Reading a mixed helix, strand and loop site on a Mut7-C RNAse domain, one substitution at a time

The target is a Mut7-C RNAse domain-containing protein from Halobacteria, and the sequence below may be only one domain of it. Its site poses a mixed problem. Phe161 and Trp162 offer aromatic surface, Met28, Leu114 and Val170 offer aliphatic surface, and Asp38, Glu158 and Arg149 carry charge. A binder has to cover the greasy parts without mishandling the charged ones.

Target sequence: MTDTDSSVTIDRFLLDAMLGSLSTYLRMCGYDAAYVRDEQNEQNDSDESDLDTSSNSAHPTDDEILARATDEERTIITRDTELAKRADDAILLTTRDVEDQLGEFAASGYDLDLTLRSRSGRCGACNGRVEAVSSDAVVPEYAPDPDKRDCWQCLRCEQIFWKGSHWEDVAATLEHVRTE

The starting binder meets this site with two helices. The first helix in contact, around Tyr26 to Arg33, lies near the target's Tyr142 and Gln159. The second, around Arg50 to Gln58, runs along the target's helices and Trp162, and ends in a loop at Asp60.

Starting binder: NLFDWFLDRYRGSSYFKRFMSAFREYAIYYLRRRRGSDDISDLSDDEFERLFFIFYFQFDPPN

Backbone model:
């Protein structure tokens, strides 16, 4: 029995090569955005599948991308027209600049809203889930004191995140993209 | 890209030096946790750009 909100349709994406900056933005907006180049020994839960993970070659083939998207129920995001045609669900991008790509993503029907909330936050670096850090936690020296700044930590790679001085620049960029 | 813009704007400043020193520690922490590496050159250009992007939005200069 679950009393889950009926609007909870988890939007999950698989981003093709060359879309690393976009993947970071989508993760900062709370989307589960896997990136094909994030295979550095730290596969997500998807590697529990019956796939033979010895395919950690430098670059996955289109067939491997399609299979992963099906297995993990992800919408493919790509600039490759042929890959997009073959996918069950795909977003085809036509631009190279990440701000234009964000506009194309939003035009496909998705919100762009920065979030660091623990339940929906995603790590920009690795796509792991993030959780709020307690105010008395010990954190690496690069991070601010959690007693003085709200911090979040990725449960997978353990990087610490916080809202910095440039956060407003990102929010303004995303708001501009949304209104176009 | 953002790093090129940042270089053009801040190269040679004390802010740049403080920022890059902090970023280096952030990147090494990432490498240690993800790959057991202390070698910053193990970052690909793509990883560097993505980590720099993330860190840029988080960094507050001290005082």
């Amino acid at each position: 029995m679950t009393d889950t909100d009926s609007s909870v349709t988890i939007d999950r994406f698989l981003l093709d090569a060359m879309l690393g900056s976009l993947s970071t933005y989508l993760r900062m907006c709370g989307y589960d955005a896997a990136y094909v180049r994030d295979e550095q020994n730290e596969q997500n839960d998807s590697d529990e599948s019956d796939l033979d993970t010895s395919s950690n070659s430098a670059h996955p083939t289109d067939d491997e991308i399609l299979a992963r998207a099906t297995d993990e129920e992800r919408t493919i995001i790509t600039r490759d027209t042929e890959l997009a045609k073959r996918a069950d669900d795909a977003i085809l991008l036509t631009t190279r600049d990440v701000e234009d790509q964000l506009g194309e993503f939003a035009a496909s029907g998705y919100d762009l809203d920065l979030t660091l909330r623990s339940r929906s936050g995603r790590c920009g670096a690795c796509n792991g889930r993030v959780e709020a850090v307690s105010s008395d936690a010990v954190v690496p020296e690069y991070a601010p004191d959690p007693d003085k700044r709200d911090c979040w930590q990725c449960l997978r790679c353990e990087q610490i995140f916080w809202k910095g001085s440039h956060w407003e620049d990102v929010a303004a960029t995303l708001e501009h993209v949304r209104t176009e | 890209n953002l790093f090129d813009w940042f270089l053009d704007r801040y190269r040679g400043s004390s802010y740049f030096k403080r920022f890059m020193s902090a970023f280096r520690e952030y990147a090494i922490y990432y490498l240690r946790r993800r790959r057991g590496s202390d070698d910053i050159s193990d970052l690909s250009d793509d990883e560097f750009e993505r980590l720099f992007f993330i860190f840029y939005f988080q960094f507050d200069p001290p005082n």

Structures and outcomes here are computed, not measured: each change in binding reflects how a structure prediction model rates that mutant's interface. Every mutant is compared with the baseline, the best design so far.

1. The first mutant is Tyr30Asn. In the baseline, Tyr30 sits on the first contact helix and packs against the target's Ala125 and Gln159. Computed binding is essentially unchanged, so the baseline stays. Asn30 only grazes those two residues. Elsewhere, the binder's Arg35 gains a salt bridge with the target's Glu39, which may offset the lost packing.

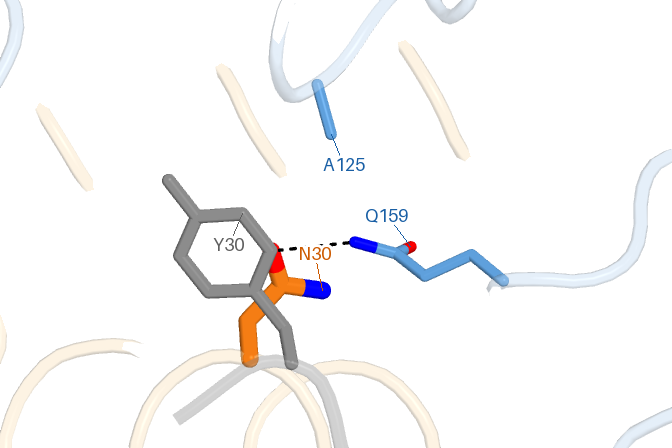
Close-up of Tyr30Asn with the target's Ala125 and Gln159; the old side chain is gray, the new one orange and the target's residues blue. Only one of the repeated predictions is pictured each time, with dashes for its possible hydrogen bonds; some don't hold up in repeat predictions, and the text doesn't count them.

2. Next is Arg34Val + Arg35Ser, at the end of the same helix. Arg34 has only glancing contact with the target, near Asp38, Gln40, Glu42, Ala125, Cys126 and Cys157, and Arg35 has no steady contact. The mutant is expected to bind about as well as the baseline, which is kept. Neither new side chain settles on the target. Arginines that hold so little probably cost little to remove.

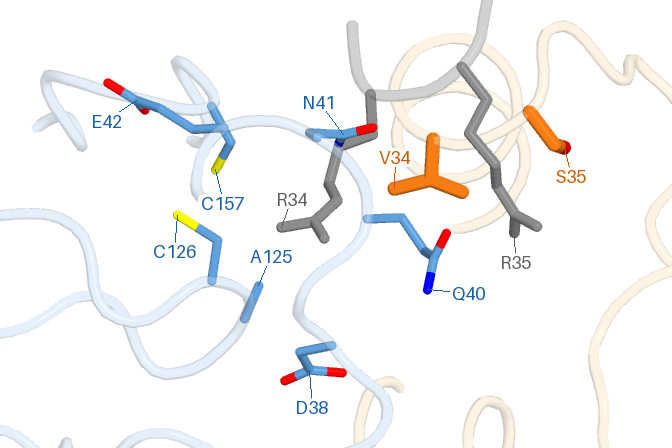
Close-up of Arg34Val + Arg35Ser with the target's Asp38, Gln40, Asn41, Glu42, Ala125, Cys126 and Cys157.

3. Phe57Met changes the second contact helix. Phe57 packs on the target's Met28, His166 and Val170, while its backbone hydrogen-bonds with the backbone of Gly164. This mutant is expected to be a stronger binder, by a plain margin, and becomes the baseline. Met57 keeps Met28, Val170 and the Gly164 bond, and adds packing on Leu114 and Trp167 plus a backbone bond with Trp167. A flexible, nonpolar side chain probably suits this largely greasy pocket.

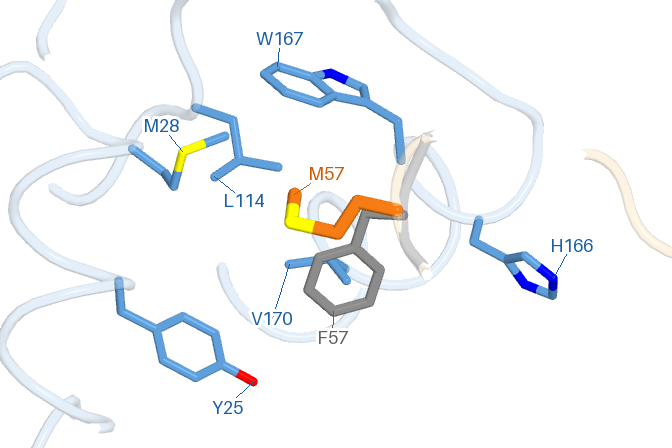
Close-up of Phe57Met with the target's Tyr25, Met28, Leu114, His166, Trp167 and Val170.

4. Gln58Trp comes one position along. Gln58 packs on the target's Phe161 and Trp162, its backbone hydrogen-bonds to Trp162, and its side chain hydrogen-bonds to Trp162's backbone. Computed binding goes down, and the baseline stands. The model does not place Trp58 reliably, so the contacts cannot say why.

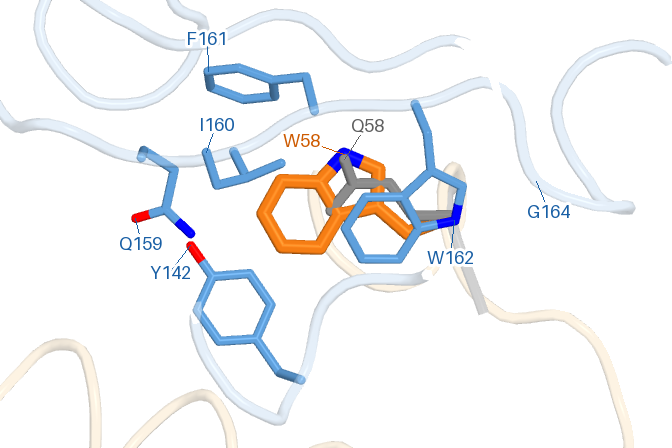
Close-up of Gln58Trp with the target's Tyr142, Gln159, Ile160, Phe161, Trp162 and Gly164.

5. Tyr29Trp + Gln58Tyr pairs the two contact helices. Tyr29 packs on the target's Pro140, Tyr142, Glu158 and Gln159; Gln58 has the Phe161 and Trp162 contacts just described. There is no real change in computed binding, and the baseline is retained. Trp29 keeps all four of Tyr29's partners. Tyr58 gives up both hydrogen bonds and its Trp162 packing, but packs on Met28, Leu116, Phe161 and Trp167. Gains and losses may simply cancel, and the two substitutions cannot be judged separately.

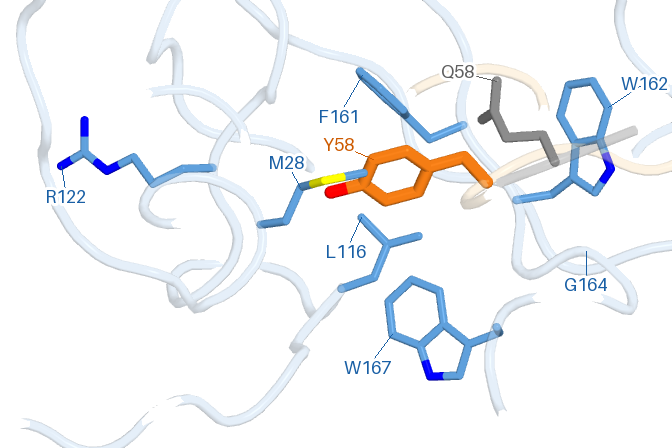
Close-up of Gln58Tyr with the target's Met28, Leu116, Arg122, Phe161, Trp162, Gly164 and Trp167.

6. Gln58Phe tests a ring without the hydroxyl, again replacing a glutamine that packs on and hydrogen-bonds with the target's Trp162. The mutant is expected to be a weaker binder, so the baseline does not move. Phe58 packs on Met28, Phe161 and Trp162 and keeps the backbone bond to Trp162, but the side-chain bond is gone. Some contacts from Tyr26, Tyr29 and Tyr30 also disappear. One possibility is that a bulky, rigid ring fits poorly here.

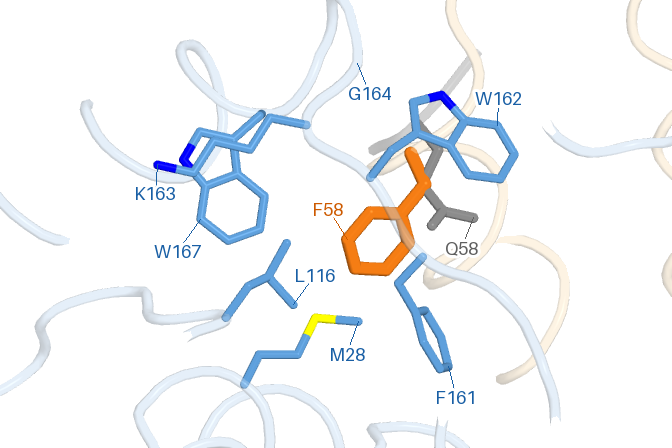
Close-up of Gln58Phe with the target's Met28, Leu116, Phe161, Trp162, Lys163, Gly164 and Trp167.

7. Tyr29His + Ile54Gln makes both positions more polar. Tyr29 packs on the target's Pro140, Tyr142, Glu158 and Gln159, and Ile54 on Thr24, Gly124, Ala125 and Phe161. Computed binding goes down; the baseline is unchanged. His29 keeps only the Gln159 packing and gains a side-chain bond to Cys157's backbone. Gln54 hydrogen-bonds to Thr24 but loses Ala125 and Phe161. Swapping nonpolar contact for a polar side chain may contribute, though the pair hides each share.

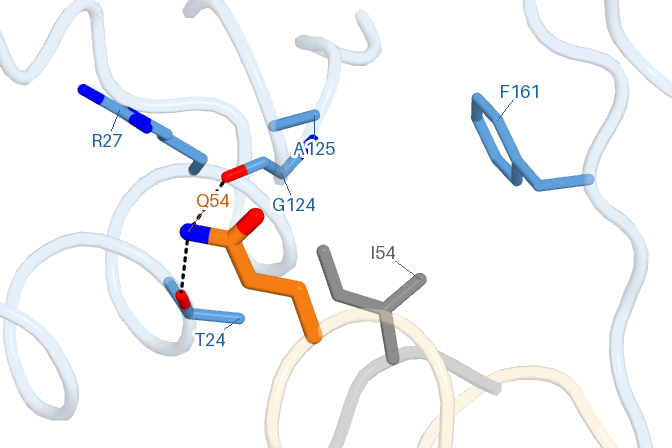
Close-up of Ile54Gln with the target's Thr24, Arg27, Gly124, Ala125 and Phe161.

8. Leu51Arg + Tyr56Glu adds two charges to the second contact helix. Leu51 merely brushes the target's Ala125, while Tyr56 packs on and hydrogen-bonds to His166. This is predicted to be a weaker binder, and the baseline holds. Neither new side chain gets a dependable position in the model. Losing the aromatic partner of His166 could matter, but the contacts do not settle it.

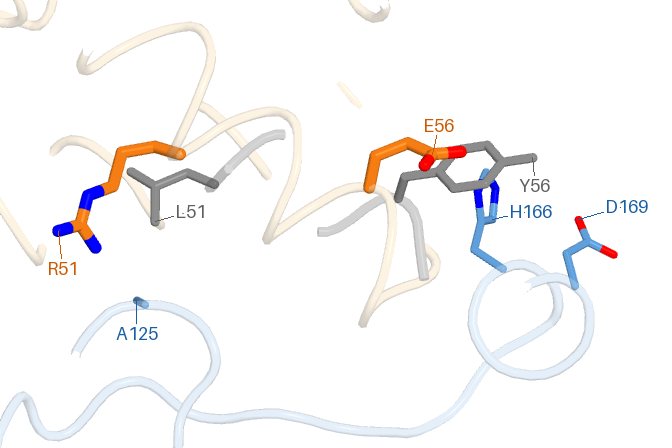
Close-up of Leu51Arg + Tyr56Glu with the target's Ala125, His166 and Asp169.

9. In Phe55Leu + Asp60Phe, Phe55 starts out packed on the target's Trp162. Asp60, in the loop after the helix, forms a salt bridge with Arg149 and a side-chain hydrogen bond to Ser165's backbone. The model expects weaker binding, leaving the baseline in place. Leu55 finds no steady partner, and Phe60 only skims Trp162, Gly164 and His166. Phenylalanine has no charge to offer Arg149, a likely part of the loss, but the two substitutions are not separated.

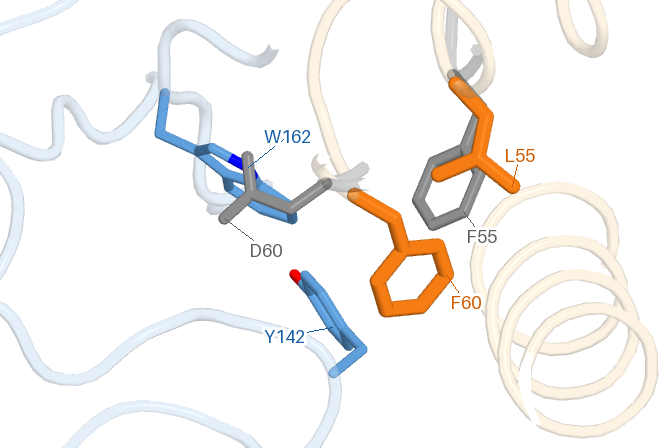
Close-up of Phe55Leu + Asp60Phe, the old binder laid onto the new pose, with the target's Tyr142 and Trp162.

10. Ala22Leu + Arg33Leu makes the first contact helix greasier. Ala22 hardly reaches the target's Tyr142, and Arg33 packs on Glu158 and forms a salt bridge with it. Computed binding stays level, and so does the baseline. Leu22 now packs on Glu141 and Tyr142, and Leu33 on Cys157. The added nonpolar contact may make up for the lost charge pair.

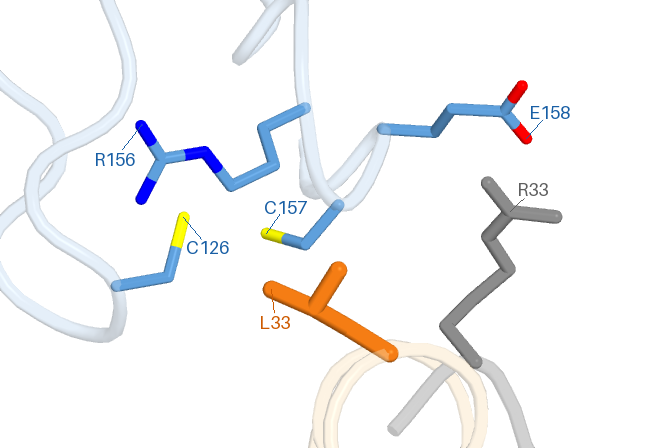
Close-up of Arg33Leu with the target's Cys126, Arg156, Cys157 and Glu158.

11. Gln58Met returns to the glutamine that packs on the target's Phe161 and Trp162 and bonds to Trp162 through both backbone and side chain. Computed binding goes up by a large margin, and this mutant is the new baseline. Met58 keeps the packing and the backbone bond, losing only the side-chain bond. A slim, flexible, nonpolar chain probably suits these two aromatic residues better than a polar one.

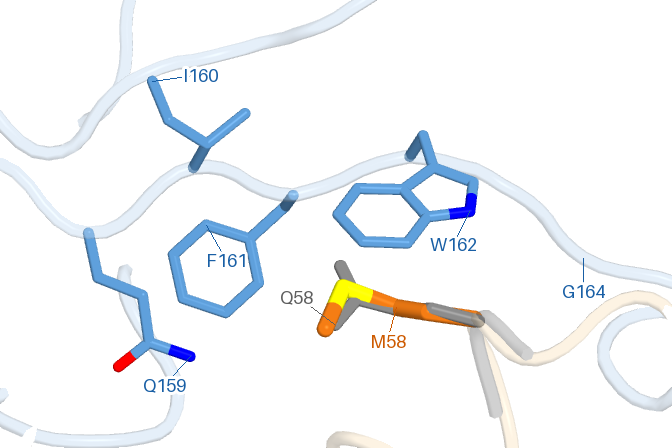
Close-up of Gln58Met with the target's Gln159, Ile160, Phe161, Trp162 and Gly164.

12. Arg50Leu removes a charge from the second contact helix. Arg50 packs on the target's Gly20, Thr24 and Tyr35 and forms a salt bridge with Asp38, although the like-charged Arg27 is close. The mutant is expected to be a much weaker binder, and the baseline remains. Leu50 packs only on Thr24. A nonpolar side chain is probably a poor match for surroundings that include Asp38 and Arg27.

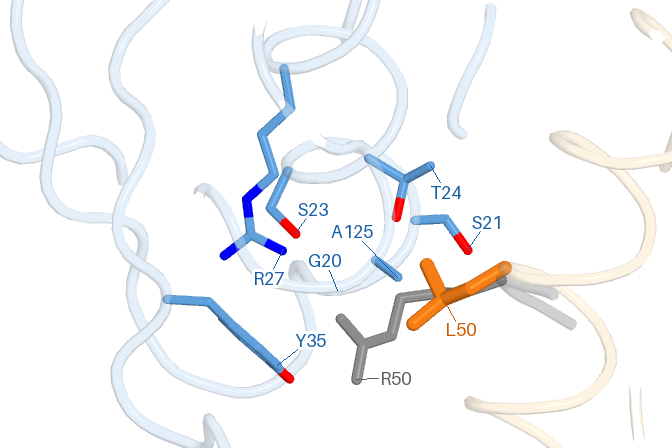
Close-up of Arg50Leu with the target's Gly20, Ser21, Ser23, Thr24, Arg27, Tyr35 and Ala125.

13. Tyr29Phe + Met58Trp starts from a Tyr29 that packs on the target's Pro140 and Tyr142, and a Met58 that packs on Phe161 and Trp162 with a backbone bond to Trp162. Computed binding falls sharply, so the baseline is kept. Yet Phe29 adds Glu158, and Trp58 adds Gln159, Ile160 and a backbone bond with Gly164. The contact list does not explain the drop; the bulk of Trp58 is one suspect.

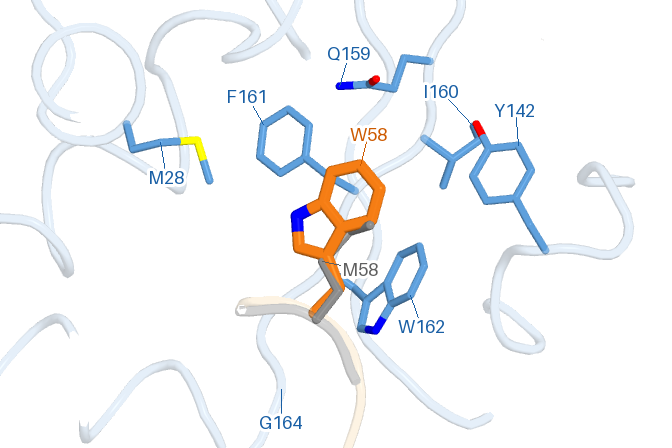
Close-up of Met58Trp with the target's Met28, Tyr142, Gln159, Ile160, Phe161, Trp162 and Gly164.

14. Met58Ala trims the same methionine, which covers the target's Phe161 and Trp162, down to a stub. This is predicted to be a far weaker binder, and the baseline persists. Ala58 keeps the backbone bond and some packing on Trp162 but loses Phe161. New contacts from Tyr26 and Arg34 do not rescue it. The side chain is probably too small to cover the aromatic surface.

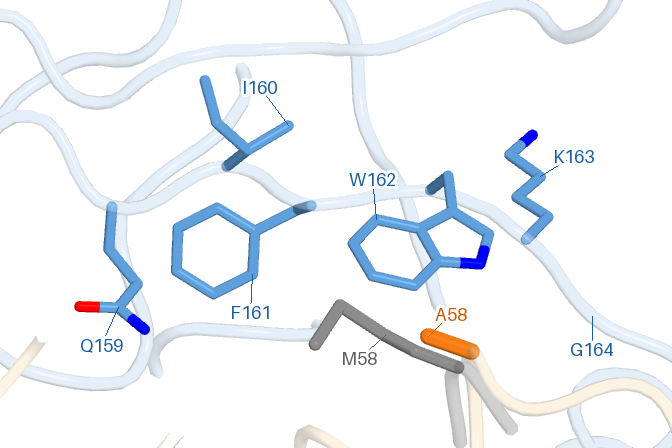
Close-up of Met58Ala with the target's Gln159, Ile160, Phe161, Trp162, Lys163 and Gly164.

15. Phe53Gln + Asp60Gly changes both the helix and the loop. Phe53 packs on the target's Thr24, Tyr25 and Val170; Asp60 pairs with Arg149, packs on Gly164 and bonds to Ser165's backbone. Computed binding drops, and the baseline stays. Gln53 hydrogen-bonds to Ser21 and packs on Ser21, Thr24 and Tyr25, but loses Val170. Gly60 barely meets Ser165. Glycine cannot supply the charge that pairs with Arg149, which may account for part of the result.

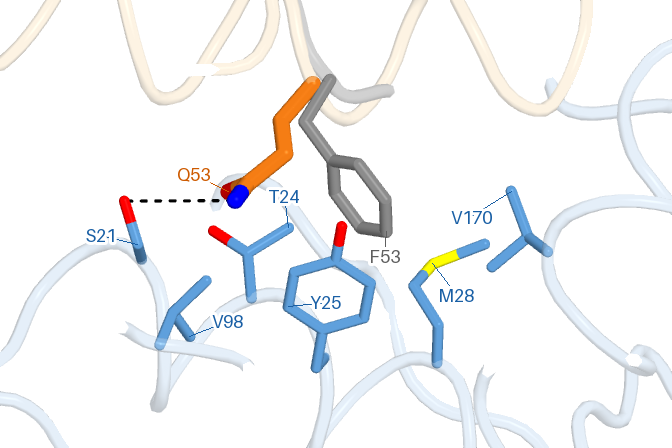
Close-up of Phe53Gln with the target's Ser21, Thr24, Tyr25, Met28, Val98 and Val170.

16. Arg50Glu + Phe53Leu reverses one charge and shrinks one ring. Arg50 packs on the target's Gly20, Thr24 and Tyr35 and pairs with Asp38, while Phe53 packs on Thr24, Tyr25 and Val170. The pair is expected to be a stronger binder, plainly so, and is carried forward as the baseline. Glu50 keeps Gly20 but sits near the like-charged Asp38, and Leu53 keeps Thr24 and Tyr25. The binder's Asp46 gains a salt bridge with the target's Arg37, which may help; neither substitution can claim the gain alone.

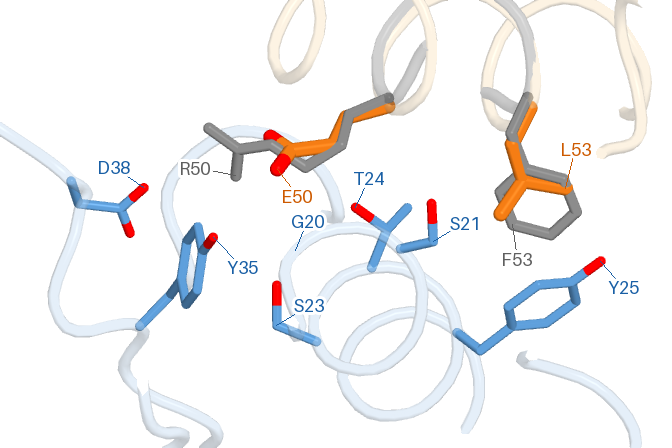
Close-up of Arg50Glu + Phe53Leu with the target's Gly20, Ser21, Ser23, Thr24, Tyr25, Tyr35 and Asp38.

17. Met58Phe puts a ring where Met58 packs on the target's Phe161 and Trp162 and holds its backbone bond to Trp162. Computed binding goes down a great deal, and the baseline is not replaced. Phe58 retains all of that and also packs on Met28, Leu116 and Trp167, while Tyr26 loses its hydrogen bond to Gln159. More contact does not mean a better prediction here; the ring's rigidity may be the problem.

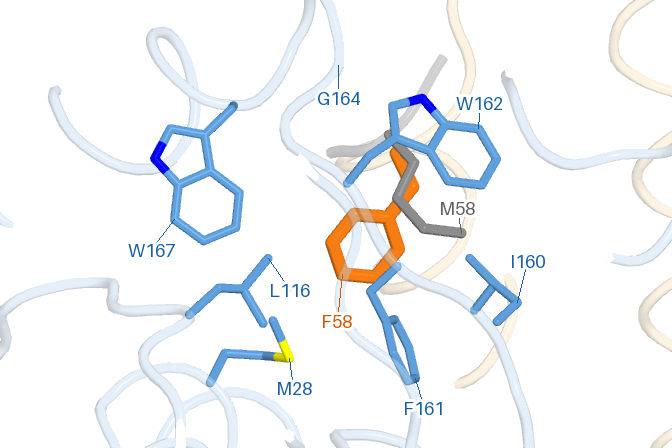
Close-up of Met58Phe with the target's Met28, Leu116, Ile160, Phe161, Trp162, Gly164 and Trp167.

18. Tyr29Ala + Phe55Trp shrinks one aromatic and enlarges another. Tyr29 packs on the target's Pro140 and Tyr142, and Phe55 just brushes Trp162. Computed binding goes up clearly, and this mutant takes over as the baseline. Ala29 still packs on Tyr142, and Trp55 now packs on both Tyr142 and Trp162. Arg33 trades its salt bridge with Glu158 for a hydrogen bond and packing with Gln159. The larger aromatic surface of Trp55 is a plausible source of the gain, but the pair was not split.

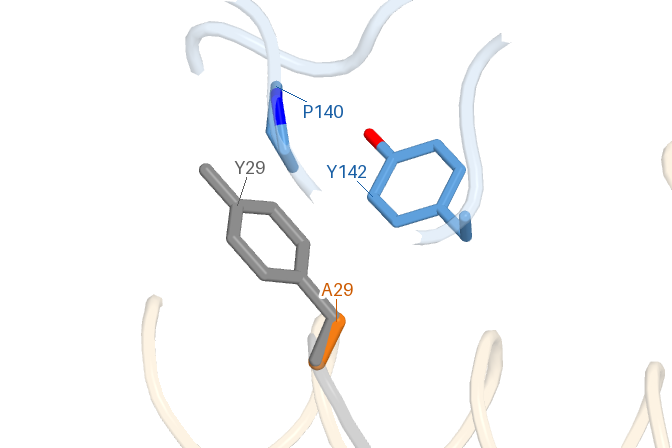
Close-up of Tyr29Ala with the target's Pro140 and Tyr142.

That last mutant is the overall best, and is predicted to bind far more strongly than the starting design. It carries Tyr29Ala, Arg50Glu, Phe53Leu, Phe55Trp, Phe57Met and Gln58Met.

Best binder: NLFDWFLDRYRGSSYFKRFMSAFREYAIAYLRRRRGSDDISDLSDDEFEELFLIWYMMFDPPN

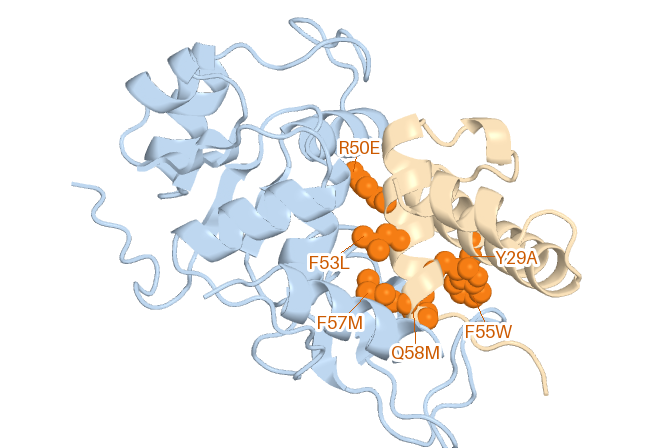
The whole final complex, with the target in pale blue, the binder in pale orange, and the side chains that differ from the start as orange spheres.

What does this target want from a binder? The clearest answer is at position 58, beside the target's Phe161 and Trp162. The predictions favor methionine there: alanine is too little, glutamine is weaker, and phenylalanine is worse on either background tried. Tryptophan also does badly, once alone and once in a pair, while tyrosine was only tested in a pair that broke even. Position 57 also favors methionine over phenylalanine, against Met28, Leu114, Trp167 and Val170.

Position 50 needs more care. Leucine alone is strongly disfavored, while glutamate appears in an improved pair, so the predictions favor a charged residue near Asp38 and Arg27 without proving that glutamate beats arginine. Leucine at 53 and tryptophan at 55 are supported only as halves of pairs. Position 29 tolerates small or large side chains, with alanine in the best design.

Some advice is about what to leave alone. Keeping Asp60 opposite Arg149, Ile54 against Ala125 and Phe161, and Tyr56 on His166 is the cautious choice, since each pair that changed one of them is predicted to be weaker. Positions 30, 34 and 35 look permissive, and so do 22 and 33 when changed together to leucine. Above all, the predictions favor the shape and flexibility of a side chain over its number of contacts: at position 58, bulky rings touch more of the target and still fare worse than methionine.